The target was the SWIRM domain of transcriptional adapter 2 from Candida albicans. The site, addressed here by a nanobody (VHH), was a mostly helical surface with adjoining loops. All structures and binding outcomes described here were computed rather than measured.

Target sequence: SKSTTARAPLDISHAADFELLSAEEKQLCATLRILPKPYLAIKNQLMREAVKNNGVLKKKDARQALKIDVNKASKIYEFFVHMGWCSQG

Starting nanobody: EVQLVESGGGVVQPGGSLRLSCAASGFSIRLSIMYWYRQAAGIERELIASINILGFTRYVDSVKGRFTISRDNSENTMYLQMNSLRAEDTGLYYCATLKISGLDTTVVWGQGTLVTVSS

Structure prediction before any mutation:
């Protein structure tokens, strides 16, 4: 069988502001190994951008606005679209 | 300056209702995630409700169906409608928001408003 190299989810249950995350967000953050505080900053930044642009957020603009790993930024963007928090550009 | 001022607390019988207000100044609640917390004597503050920038709300199980968070962007004020109140709802109620700096966040608190549910 083919071997894969995937990082185990991070245990974020003791991190500051963990209680501010929904169940889905807890799973996302654990999987992406992002702590609640930076995630909440990212979430609020992207939501503000979406509101200012009539609910639309382009993937490239989300990736450019966030000063984090581009793959993580992309997964957060995809999560936002899935949750209905923004529309694709 | 970012400020939050809660009001509307008081004494109410079990089964009663109260509506709390959280007046915000120094920022726009339209572009901010807002929270309600409560603190019973001798325990840590607990998050009970939130409303995000898009208007989506979340509640802890203990208040679902009884409490409703809402906001009035024109008045820059958030509300918590509390129905079917119980003795365990007694506590100091705080509104809060996040102050964001780079990839860090800090919770900004109001002074709290006291809710007492007693017969």
């Amino acid at each position: 069988s083919k071997s894969t190299t995937a990082r185990a989810p991070l245990d974020i249950s003791h991190a500051a502001d963990f209680e501010l995350l929904s169940a889905e967000e807890k799973q996302l953050c654990a999987t992406l190994r992002i702590l609640p505080k930076p995630y909440l900053a990212i979430k609020n930044q992207l939501m503000r951008e979406a509101v200012k642009n009539n609910g639309v957020l382009k993937k490239k603009d989300a990736r450019q606005a966030l000063k984090i790993d581009v793959n993580k930024a992309s997964k957060i963007y995809e999560f936002f679209v899935h949750m209905g928090w923004c529309s694709q550009g | 300056e970012v400020q939050l001022v809660e009001s509307g607390g008081g004494v109410v019988q079990p089964g009663g209702s109260l509506r709390l207000s959280c007046a915000a100044s120094g920022f726009s609640i339209r572009l901010s995630i807002m929270y309600w917390y409560r603190q019973a004597a001798g325990i840590e503050r607990e998050l009970i409700a939130s409303i995000n920038i898009l208007g989506f709300t979340r509640y802890v199980d203990s208040v679902k169906g009884r409490f409703t968070i809402s906001r009035d962007n024109s008045e820059n004020t958030m509300y918590l409608q509390m129905n079917s109140l119980r003795a365990e709802d007694t506590g100091l109620y705080y509104c809060a928001t996040l102050k964001i700096s780079g990839l860090d966040t800090t919770v900004v608190w109001g002074q709290g408003t006291l809710v007492t549910v007693s017969s």

Numbering is sequential along each chain and follows no antibody scheme. Residues belong to the nanobody unless marked as the target's. Each trial modified the working design, the best so far, and was compared with it.

## Trial 1

L31→F + I53→L + I100→F ranked worse than the starting design. In CDR1, F31 kept the backbone hydrogen bond to target R48 and added packing against target R48 and V51. In CDR2, residue 53 exchanged target N44 for R48 and V51, while F100 in CDR3 additionally reached target L40. Contacts elsewhere were both gained and lost, and the extra local packing brought no net benefit.

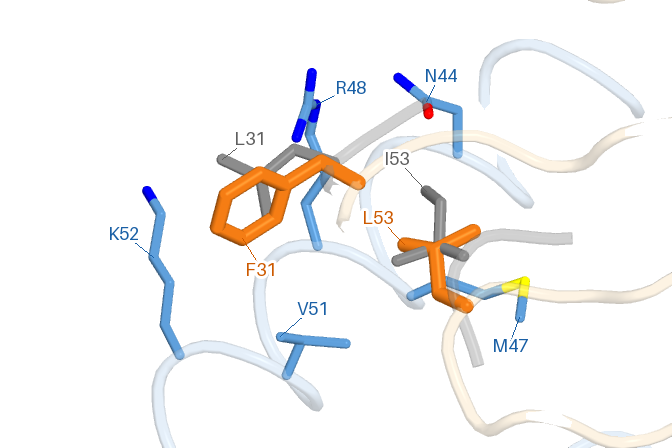
I53→L and L31→F are shown near target N44, M47, R48 and V51, with old side chains gray, new ones orange and target residues blue. In every panel, a dashed line is a polar contact in that particular model; the text goes by what most predictions agree on, which may be fewer bonds.

## Trial 2

R30→I + I33→N + L54→W greatly reduced predicted binding. I33 had rested against target N44, and L54 against target M47 and W85. Added polarity or bulk may have disturbed that fit, but the variant could not be placed reliably.

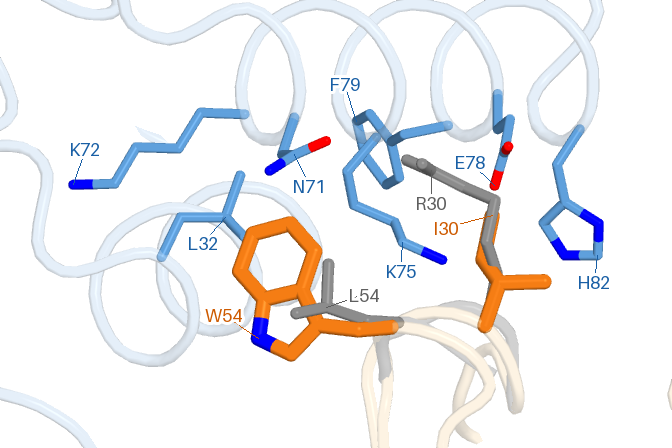
L54→W and R30→I appear near target K75, E78 and F79, with the old binder overlaid on the new pose.

## Trial 3

With L31→F + I100→F, the design again ranked worse. The pair was thus unfavorable even without I53→L. The modelled complex was too uncertain to show which phenylalanine was poorly accommodated.

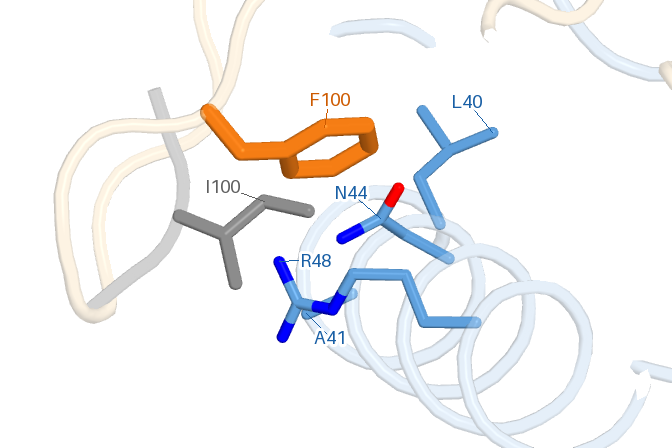
I100→F is shown with target L40, A41, N44 and R48.

## Trial 4

L31→F + K99→A + I100→F also reduced predicted binding. K99 in CDR3 had made no consistent target contact, and trimming it did not rescue the phenylalanine pair. No dependable pose emerged.

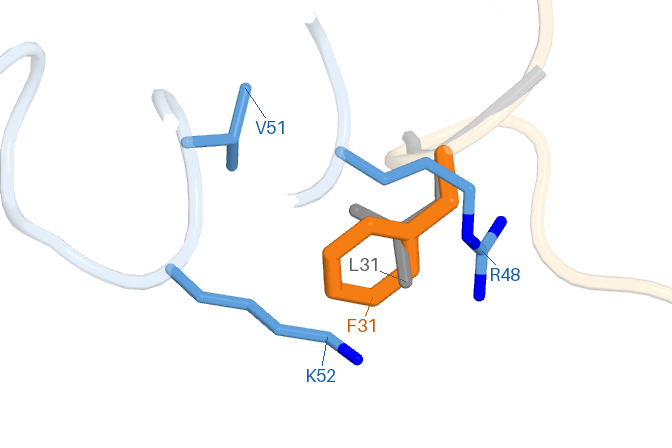
L31→F is shown with target R48, V51 and K52.

## Trial 5

R30→W + G102→W + L103→F ranked far worse. R30 and G102 had only grazed target V51 and A41, respectively, while L103 had lain against target P38 and I42. The rings may have crowded the loops, although the uncertain pose left this unresolved.

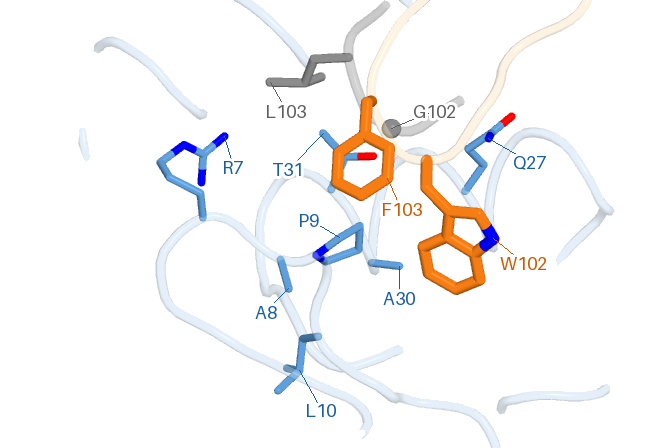
L103→F and G102→W appear near target P9, L10 and Q27, with the old binder overlaid on the new pose.

## Trial 6

After I33→L + Y35→L + I53→W, predicted binding was sharply reduced. All three original residues had supplied packing: I33 with target N44, Y35 with target L20, and I53 with target N44 and M47. Reshaping them together may have spoiled the fit, but their new contacts could not be assigned.

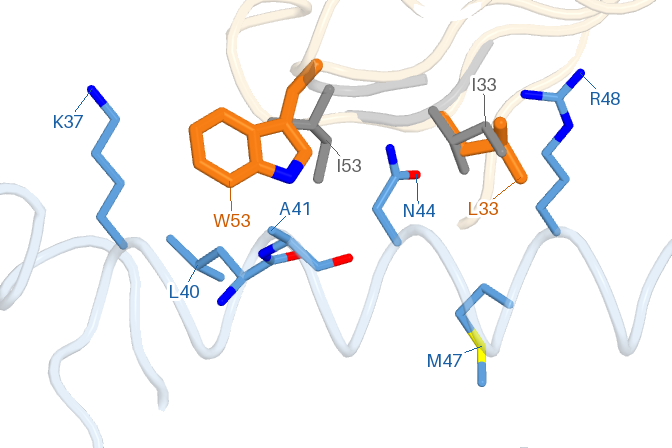
I53→W and I33→L appear near target N44, M47 and R48, with the old binder overlaid on the new pose.

## Trial 7

L31→Q + Y35→F + R58→F ranked much worse, so the start remained the working design. The original residues had contacted target R48, L20 and S22, respectively. Without a trustworthy pose, the contacts offered no explanation.

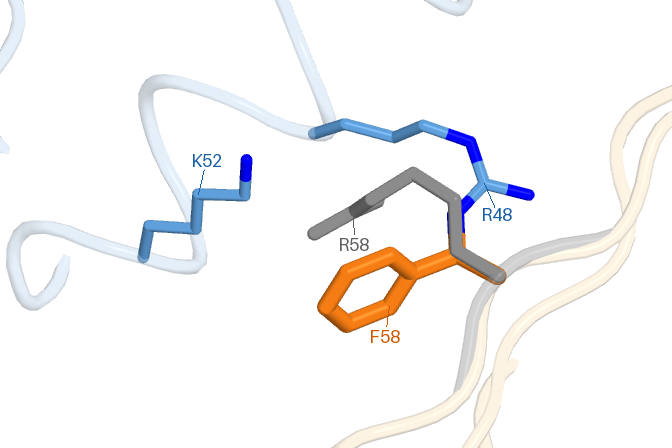
R58→F appears near target R48 and K52, with the old binder overlaid on the new pose.

## Trial 8

I100→V + T105→S improved predicted binding, and both CDR3 substitutions were carried forward. The smaller V100 still met target A41 and N44. Residue 105 gave up a hydrogen bond to target D17 and packing against target L40 and A41. It kept its backbone hydrogen bond to target K37 and added a bond to that residue's backbone. Smaller side chains may have seated the loop better, though neither was tested alone.

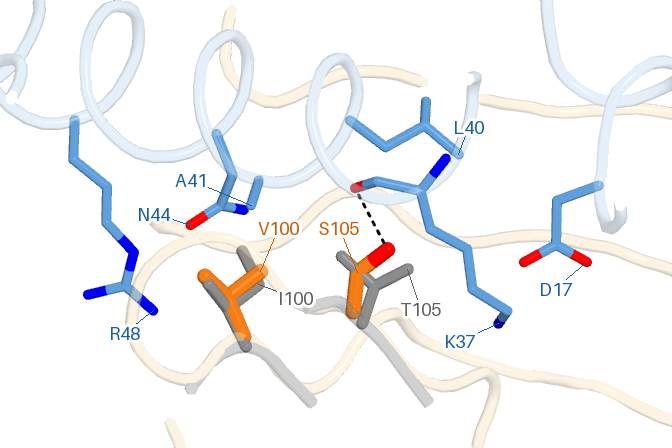
T105→S and I100→V are shown with target D17, K37, A41 and N44.

## Trial 9

The variant S32→N + N52→L + F56→H ranked better and became the working design. Where S32 had only brushed target R48, N32 formed a hydrogen bond. In CDR2, L52 added target W85 to the existing contact with target M47, a nonpolar setting suited to leucine. H56 stayed against target W85 and hydrogen-bonded to the backbone of target G84, which a phenyl ring cannot do. Neighboring contacts also shifted, and the gain could not be credited to one substitution.

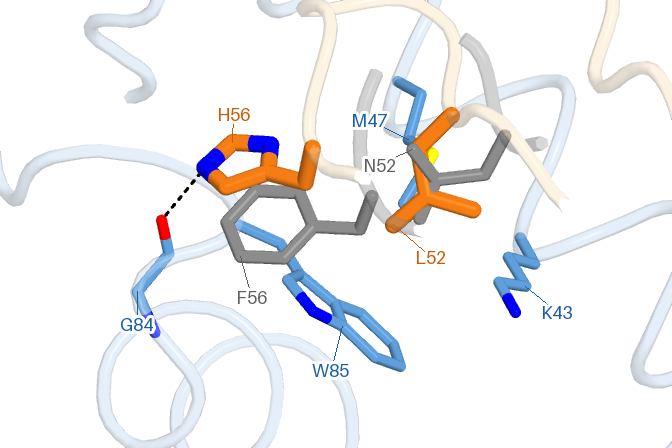
N52→L and F56→H are shown with target K43, M47, G84 and W85.

## Trial 10

I53→P improved predicted binding and was retained. Proline touched target M47 and V51, as isoleucine had. L31 gained contact with target V51, while I33 and L52 lost target M47. These shifts did not clearly explain the result; proline may have held CDR2 in a favorable shape by restricting its backbone.

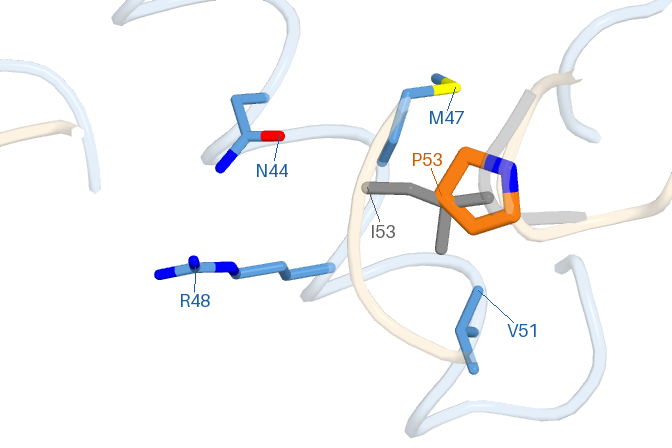
I53→P is shown with target N44, M47, R48 and V51.

## Trial 11

With H56→F + R58→H, predicted binding was reduced. Packing against target W85 and S22 persisted, but H56's hydrogen bond to the target G84 backbone and R58's to the target L20 backbone both disappeared. This suggested that packing alone did not replace those bonds, although their separate contributions were unknown.

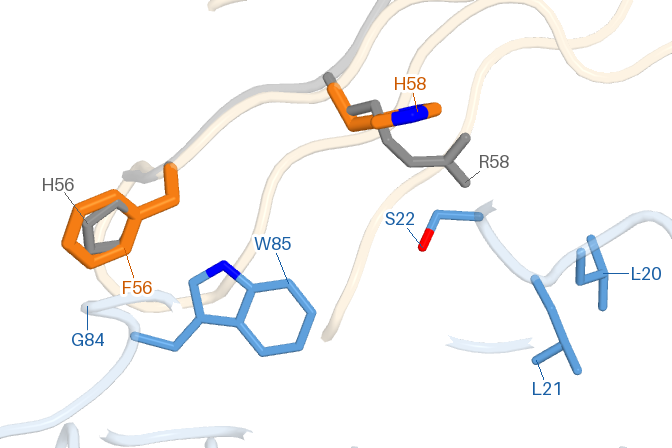
H56→F and R58→H are shown with target L20, S22, G84 and W85.

## Trial 12

N32→L + I33→Y + V107→Y ranked far worse. Leucine could not reproduce N32's side-chain hydrogen bond to target R48, and tyrosine may have been too large where I33 met target K43. Both explanations were tentative because the variant had no reliable pose.

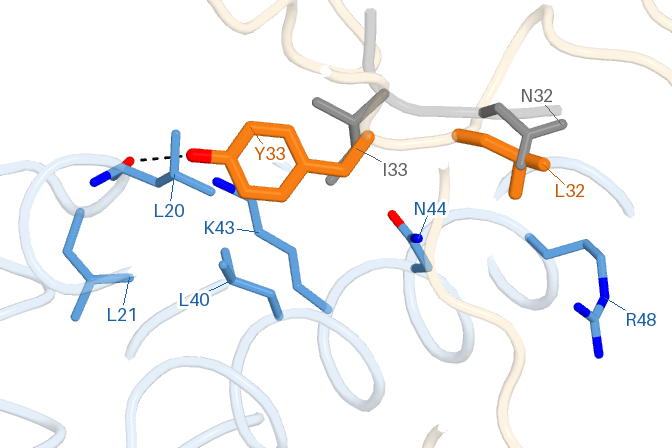
I33→Y and N32→L are shown with target L40, K43, N44 and R48.

## Trial 13

V107→K ranked better and entered the working design. This CDR3 valine had scarcely reached target D17 and L20. Lysine formed salt bridges with target D17 and E19 and lay against target L20, so its length and positive charge probably suited this acidic patch. Framework Y37 also gained a hydrogen bond to target E19, and framework L47 packed against the same residue.

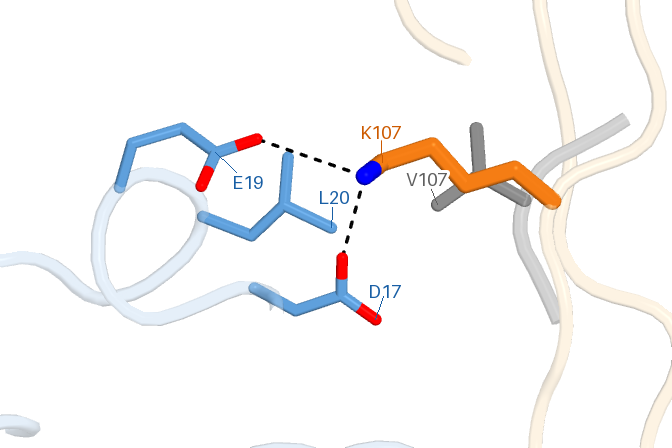
V107→K is shown with target D17, E19 and L20.

## Trial 14

N32→Q left predicted binding essentially unchanged and was not adopted. The longer amide preserved the hydrogen bond to target R48, suggesting some tolerance for length. Hydrogen bonds from L31 to target R48 and from Y37 to target E19 were lost without evident net cost.

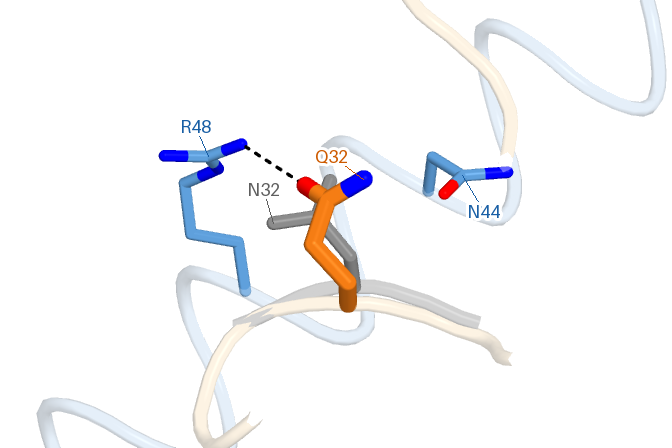
N32→Q is shown with target N44 and R48.

## Trial 15

K107→Y greatly reduced predicted binding, so lysine stayed. Tyrosine maintained contact with target L20 but lost the salt bridges to target D17 and E19, supporting the inference that charge mattered here. The hydrogen bonds from L31 and N32 to target R48 also disappeared and may have added to the loss.

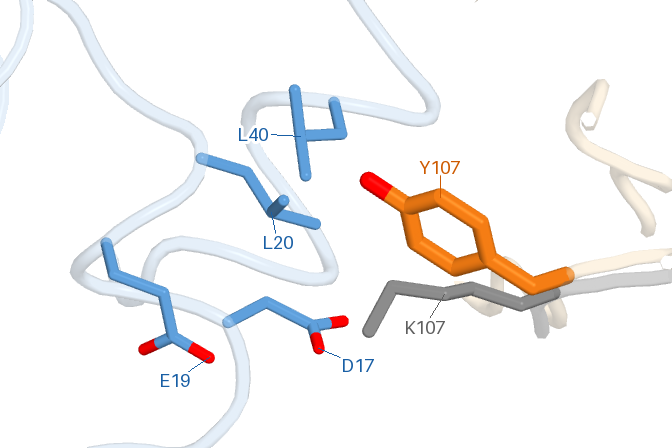
K107→Y is shown with target D17, E19, L20 and L40.

## Overall result

The best design came from trial 13 and ranked far better than the start. It carried S32→N + N52→L + I53→P + F56→H + I100→V + T105→S + V107→K.

Final nanobody: EVQLVESGGGVVQPGGSLRLSCAASGFSIRLNIMYWYRQAAGIERELIASILPLGHTRYVDSVKGRFTISRDNSENTMYLQMNSLRAEDTGLYYCATLKVSGLDSTKVWGQGTLVTVSS

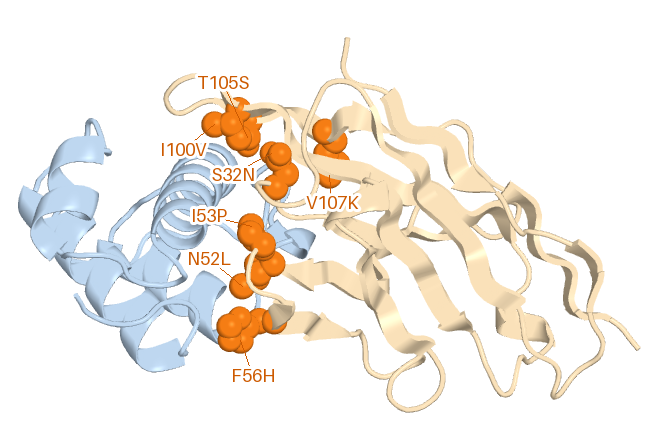
The final complex is shown with the target pale blue, the binder pale orange and side chains that differ from the start as orange spheres.

The predictions favored a binder with compact nonpolar packing along the target helix bearing A41, N44, M47 and V51, flanked by polar contacts. The clearest preferences, each tested alone, were lysine at 107 beside target D17 and E19, and proline at 53 against target M47 and V51. Grouped substitutions supported an amide at 32 for target R48, leucine at 52 for target W85, and small residues at 100 and 105. They also supported hydrogen-bonding side chains at 56 and 58 facing the target backbone.

The predictions disfavored exchanging the charge at 107 for an aromatic ring, or giving up the hydrogen bonds at 56 and 58 together. Added bulk was also best avoided: every combination that introduced aromatics at 30, 31, 33, 53, 54, 100, 102 or 103 ranked worse, although none of those substitutions was tested alone.